Target, UPF0200 protein HVN34_04175 from Methanobacteriaceae: MKVIGVTGMPGSGKGIVAGVAKSLGYEIIRMGDVIREEAKKRNAKIGDTAVQLRKDYGEFVVAERCIQKIKDISKDSSNHSDLFIIEGIRSPFEVEMFRENFPGFKVLSVNSSPDTRFRRLLNRKRADDSLDKSEFESRDKRELKFGIGEVIARADYMVPNEGSIKRFKNTIRSILNNGM

Starting minibinder: GPTEEDLEDFKNNKKFLESLLKYVTKSYNKYKSAPKTKKSLFRYEVSLDAIKKTLDRMEKLIKDFLKL

Structure prediction before any mutation:
């Protein structure tokens, strides 16, 4: 079993990492999907669900559910890869939990400047991206309050995504194939 | 030993971390005057320390590479 965590500020290119990883046989576990699935069960807003879920089951519930998903998939006899990405890590406590549960757990940070990230989010219009710089900065401040700066700074691998997409993808393939 | 591509990645990541340090410092200084929780304030401080230490390490690695 090989488990790699992916972190980065909003708009850094984490989705590209997931796409490359999936083409290499990785199963993609998105931390945000835990909250979206629970919100659907509760017929409730995502933000309210994120708060209530942690009140009901503790502040580590999202990480705990990701761990359980990986264990369940790994036990399925039809799963041949045993390769996992956990996308959307924001907190050093989440990293610590994943390290305790998965021997050899590594963190990959996707690094892009705020200007580049803002430009990318503007170009993705009509999804759930903000067109307002104030909203962009508010999203970044929220992530920093969770401790994502520490997660990024202490990542096992840092991959810049500022220039050539081809070079970025090739670097990601090299890291994922060589086992980090 | 590191390649020329490794050196370019280190330089790009160093620039990124320098930008992140400025960004977190600005947000911390604004937040420090009226923090919402002690836990959030502590997380800023640990983040700043981690970024600074990693920048120092990267700066040393780049200097060591350039001596070769």
């Amino acid at each position: 079993m090989k488990v790699i965590g992916v972190t980065g500020m909003p708009g850094s290119g984490k989705g590209i990492v997931a796409g490359v990883a999936k083409s290499l046989g990785y199963e993609i576990i998105r931390m945000g999907d835990v909250i979206r699935e629970e919100a659907k069960k509760r017929n409730a807003k995502i933000g309210d669900t994120a708060v209530q879920l942690r009140k009901d089951y503790g502040e580590f519930v999202v990480a705990e559910r990701c761990i359980q998903k990986i264990k369940d998939i790994s036990k399925d006899s039809s799963n041949h890869s045993d390769l996992f990405i956990i996308e959307g890590i924001r907190s050093p406590f989440e990293v610590e939990m994943f390290r305790e549960n998965f021997p050899g757990f590594k963190v990959l940070s996707v690094n892009s400047s705020p200007d580049t990230r803002f430009r990318r989010l503007l170009n993705r219009k009509r999804a759930d991206d903000s067109l307002d710089k104030s909203e962009f900065e508010s999203r970044d401040k929220r992530e920093l309050k969770f401790g994502i700066g520490e997660v990024i700074a202490r990542a096992d691998y840092m991959v810049p995504n500022e220039g050539s997409i081809k070079r970025f993808k090739n670097t990601i393939r090299s890291i994922l194939n060589n086992g980090m | 030993g590191p390649t020329e591509e490794d050196l370019e990645d280190f330089k790009n990541n160093k620039k990124f971390l320098e930008s992140l340090l400025k960004y977190v410092t600005k947000s911390y200084n604004k937040y420090k005057s009226a923090p919402k929780t002690k836990k959030s304030l502590f997380r800023y401080e640990v983040s700043l320390d981690a970024i600074k230490k990693t920048l120092d390490r990267m700066e040393k690695l780049i200097k060591d590479f350039l001596k070769l």

All structures and effects on binding described here are computed predictions, not measurements.

## Step 1: positions 13 and 17

Binder N13 hydrogen-bonds to target N111 and the M158 backbone, while binder L17 touches M158. What follows from N to Y at position 13 and L to Y at position 17?

Result: The pair is computed to be strongly unfavorable, with no reliable binding pose. Lost hydrogen bonds or crowding may be responsible. The start remains the running best.

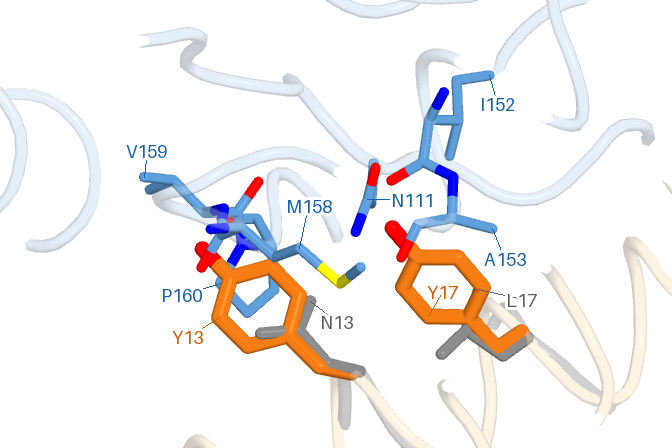
N to Y at 13 and L to Y at 17, overlaid on the earlier pose near target N111 and M158, with old side chains gray, new ones orange and target residues blue. These views use one predicted model apiece and draw its polar contacts as dashes; the text goes by what most predictions agree on, which may be fewer bonds.

## Step 2: position 50

Binder A50 lies against target E150 and R154. How does A to W at position 50 fare?

Result: This mutation is computed to be highly unfavorable, leaving the binder's placement uncertain. The space probably cannot hold tryptophan.

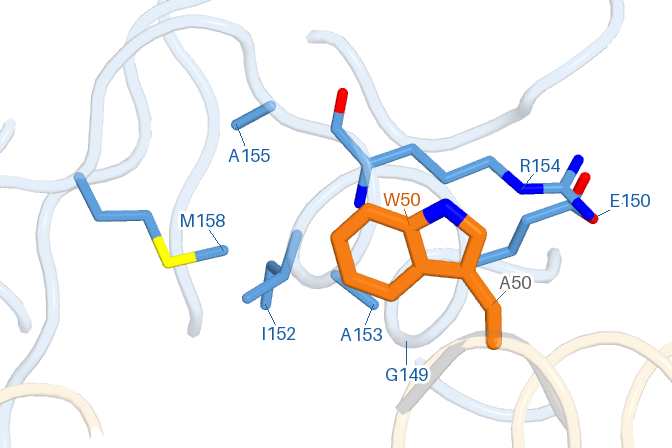
A to W at 50, overlaid on the earlier pose beside target E150 and R154.

## Step 3: positions 17 and 51

Binder L17 and I51 touch target M158 and A153, respectively. What about L to W at position 17 with I to L at position 51?

Result: The combination is computed to be very unfavorable, and no clear complex emerges. Either change in shape could upset the packing.

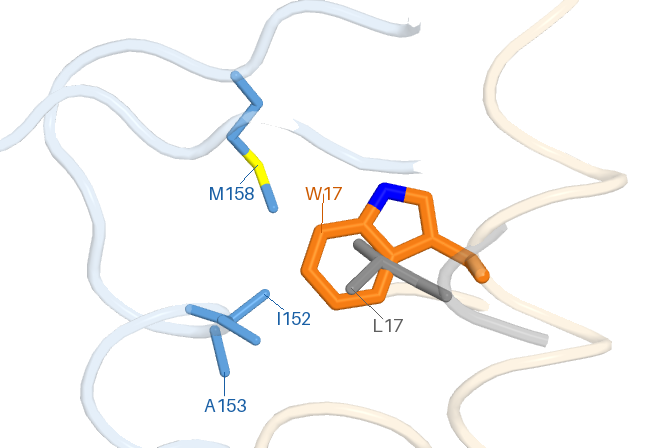
L to W at 17, near target I152, A153 and M158.

## Step 4: positions 20 and 44

Binder L20 meets target I152, and binder Y44 rests on target L144 and K145. What do L to F at position 20 and Y to D at position 44 do?

Result: Their joint effect is computed to be strongly unfavorable, without a dependable pose. Phenylalanine may crowd I152, or aspartate may sacrifice nonpolar contact.

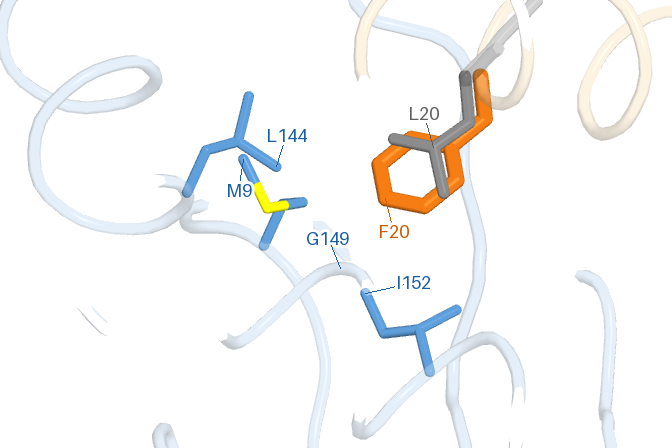
L to F at 20, near target L144 and I152.

## Step 5: position 54

Binder T54 hydrogen-bonds to the backbone of target A153. What happens with T to W at position 54?

Result: Tryptophan is computed to be highly unfavorable, and the binder has no settled position. A bulky ring probably cannot reproduce threonine's close polar contact.

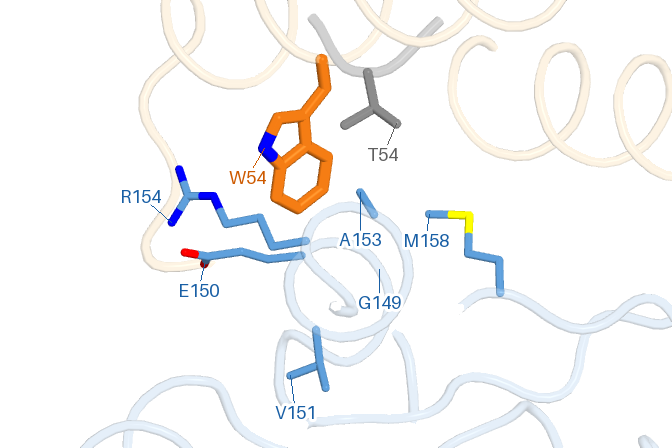
T to W at 54, overlaid on the earlier pose near target A153 and R154.

## Step 6: position 23

Binder Y23 hydrogen-bonds to target D140 and lies against D140 and L144. What is the effect of Y to F at position 23?

Result: The mutation is computed to be favorable and enters the running best. F23 loses the hydrogen bond but touches target E137, D140, K141 and L144, while binder N12 gains contact with target E162. Without its hydroxyl, the ring may settle better along the target helix in this background.

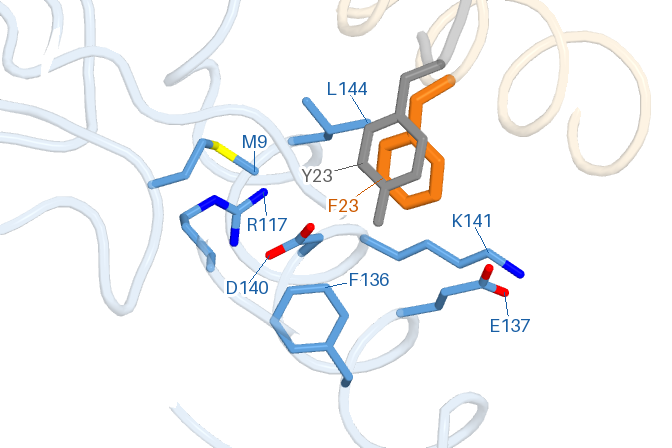
Y to F at 23, beside target E137, D140, K141 and L144.

## Step 7: position 17

Binder L17 sits against target M158. How does L to K at position 17 compare?

Result: Lysine is computed to be very unfavorable, giving no trustworthy pose. Burying a charge against this nonpolar patch is likely costly.

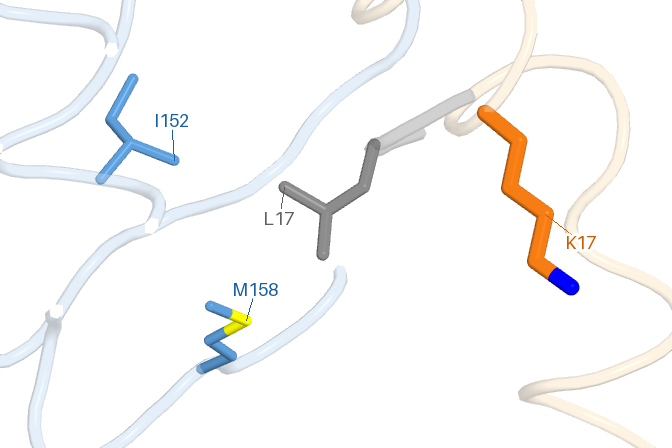
L to K at 17, overlaid on the earlier pose near target I152 and M158.

## Step 8: positions 13 and 16

Binder N13 hydrogen-bonds to target N111 and M158, and binder F16 covers target N111, S112 and I152. What comes of N to M at position 13 with F to M at position 16?

Result: Made together, the mutations are computed to be strongly unfavorable, and the interface is unresolved. Methionine offers neither an amide nor a flat ring, and either loss could matter.

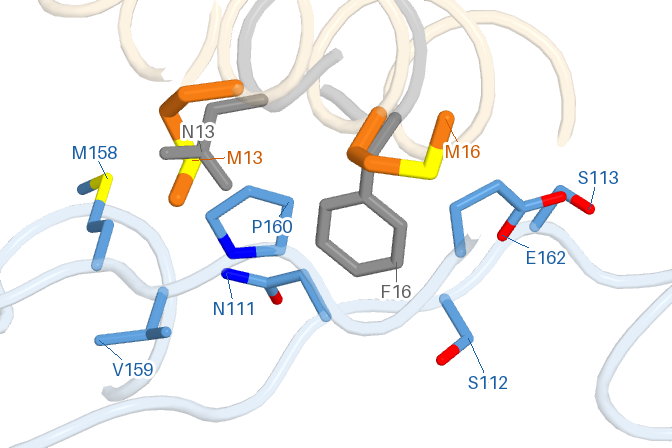
F to M at 16 and N to M at 13, near target N111, S112 and M158.

## Step 9: positions 13 and 43

Binder R43 hydrogen-bonds to the backbone of target K145 and touches G147, while binder N13 bonds to target N111 and M158. What about N to D at position 13 plus R to K at position 43?

Result: Though the substitutes resemble the originals, the pair is computed to be highly unfavorable, with no convincing pose. Aspartate lacks asparagine's hydrogen-bond donor, and lysine may miss arginine's backbone contact.

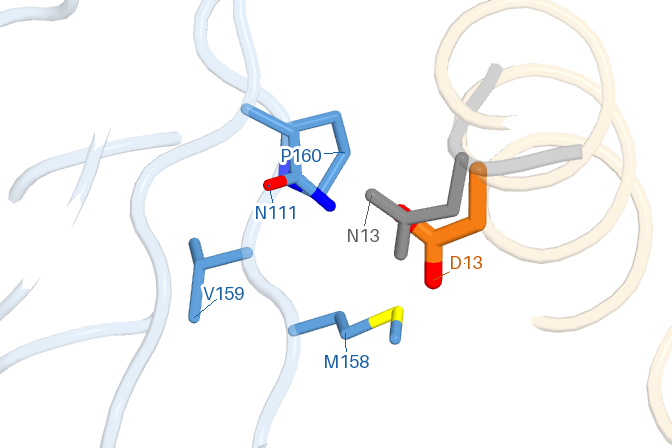
N to D at 13, overlaid on the earlier pose near target N111 and M158.

## Step 10: positions 9 and 13

Binder D9 forms a salt bridge with target R167 and, like binder N13, touches target P160. How do D to N at position 9 and N to D at position 13 fare?

Result: The exchange is computed to be very unfavorable and yields no reliable complex. Aspartate at 13 is the suspect shared with step 9, although neither step isolates it.

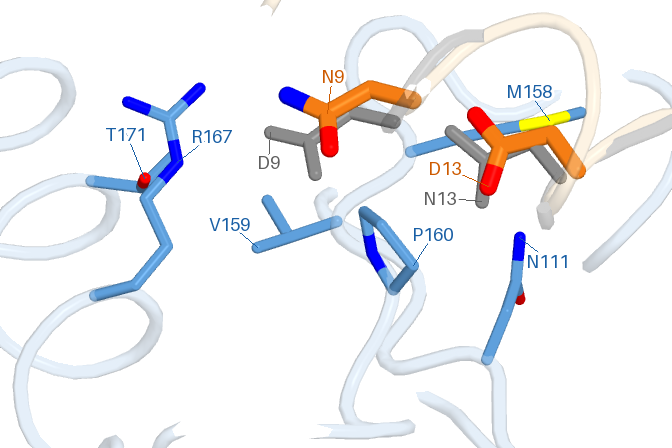
N to D at 13 and D to N at 9, overlaid on the earlier pose near target N111, P160 and R167.

## Step 11: positions 12 and 17

Binder N12 touches target P160 and E162, and binder L17 touches target M158. What follows from N to Y at position 12 with L to F at position 17?

Result: This pair is computed to be favorable and joins F23 in the running best. Y12 adds contact with target N111 and hydrogen bonds to E162 and the S113 backbone. F17 spans target I152, A153 and M158. Broader packing by either ring or both may outweigh the salt bridges lost between binder E5 and D6 and target R167.

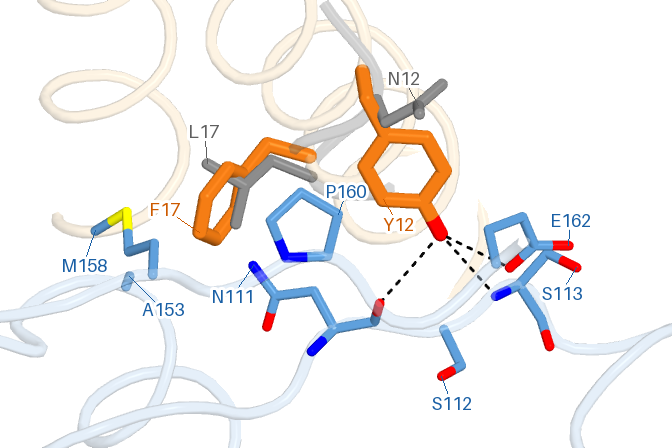
N to Y at 12 and L to F at 17, near target S113, A153, M158 and E162.

## Step 12: position 12

Binder Y12 rests on target N111, P160 and E162, hydrogen-bonding to S113 and E162. What does Y to K at position 12 do?

Result: Despite the acidic E162 nearby, lysine is computed to be strongly unfavorable, and the pose becomes uncertain. Its flexible, charged chain probably suits P160 less than a ring or compact amide does.

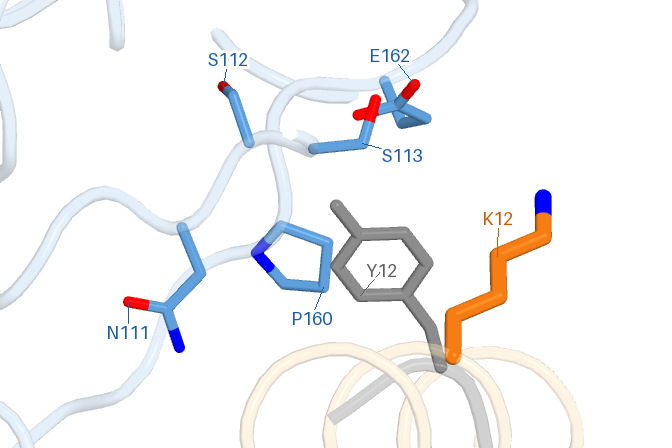
Y to K at 12, overlaid on the earlier pose near target P160 and E162.

## Step 13: positions 19 and 44

Binder S19 has no consistent target partner, while binder Y44 leans on target L144. What happens with S to N at position 19 and Y to Q at position 44?

Result: The variant is computed to be highly unfavorable and cannot be placed reliably. Losing the ring at 44 may hurt, as in step 4, though asparagine could also weaken the first helix.

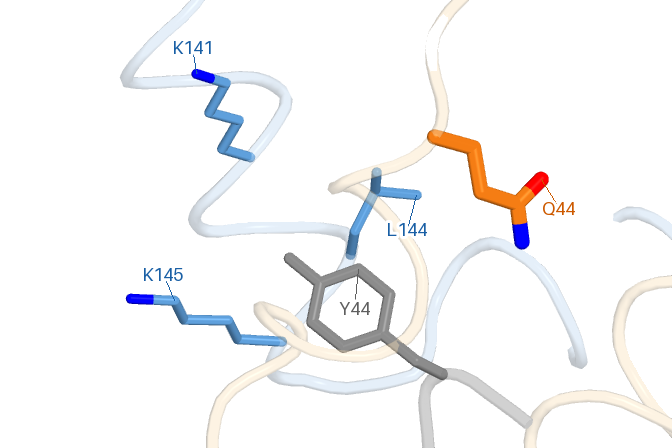
Y to Q at 44, overlaid on the earlier pose near target L144 and K145.

## Step 14: positions 17 and 23

Binder F17 covers target I152, A153 and M158, and binder F23 meets target D140, K141 and L144. What comes of F to L at position 17 with F to Y at position 23?

Result: Restoring both starting residues is computed to be very unfavorable, leaving no well-defined complex. Reduced packing at 17 is a plausible cause, but the two effects are not separated.

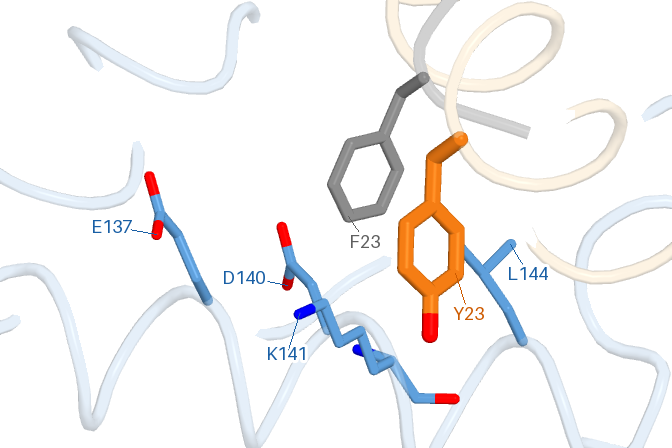
F to Y at 23, near target D140, K141 and L144.

## Step 15: positions 9 and 23

Binder D9 touches target P160 and pairs with R167, while binder F23 lies on target D140, K141 and L144. How do D to N at position 9 and F to Y at position 23 fare?

Result: The combination is computed to be favorable and becomes the running best. N9 keeps the P160 contact and trades the salt bridge for a hydrogen bond to target T171. Y23 touches target P114 and hydrogen-bonds to D140. Elsewhere, binder N13 regains packing against target M158 and P160, and binder K39 pairs with target E59. Neither mutation earns sole credit: given step 6, tyrosine may suit this background or simply be offset by N9.

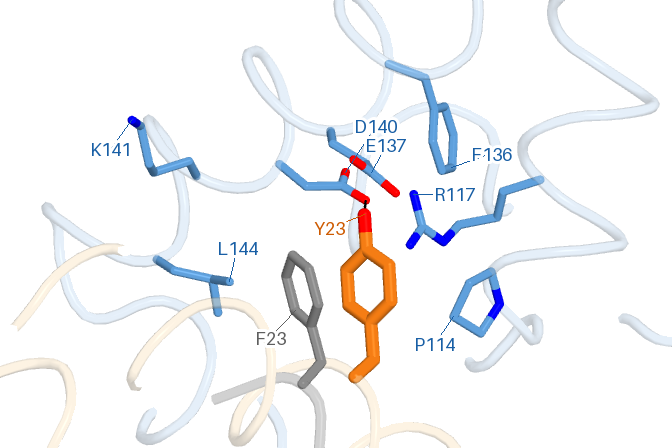
F to Y at 23, near target P114 and D140.

## What the target wants

The best design overall carries N9, Y12 and F17, and its predicted binding is far more favorable than the start's.

Final sequence: GPTEEDLENFKYNKKFFESLLKYVTKSYNKYKSAPKTKKSLFRYEVSLDAIKKTLDRMEKLIKDFLKL

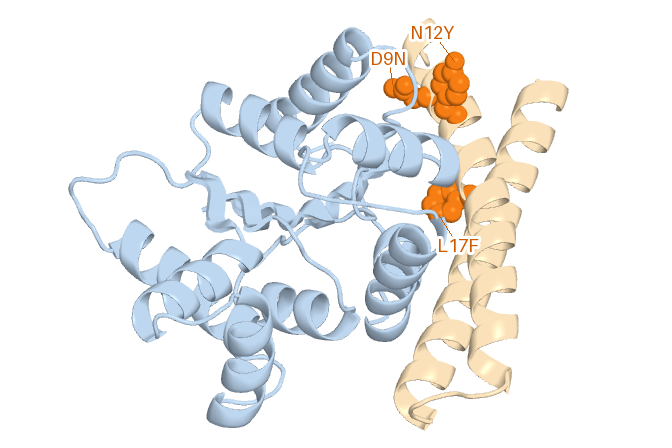
The final complex, with the target pale blue, the binder pale orange and side chains that differ from the start as orange spheres.

On the binder's first helix, the predictions favor aromatic residues around a polar anchor. N13 hydrogen-bonds to target N111 and the M158 backbone, flanked by Y12 on target P160, F16 on N111, S112 and I152, and F17 on I152, A153 and M158. Position 23 accepts phenylalanine or tyrosine near target D140, with tyrosine accompanied by a neutral amide at 9 in the best design.

On the second helix, they favor a small residue at 50 against target E150, threonine at 54 for the A153 backbone, and probably a ring at 44 against L144. Binder K39 and R43 supply positive charges opposite target E59.

The predictions argue against lysine at 12 or 17 and tryptophan at 50 or 54. Every variant replacing binder N13, F16, L20, R43, Y44 or I51, or putting tyrosine or tryptophan at 17, also fares poorly, but these warnings are less certain because each comes from paired mutations.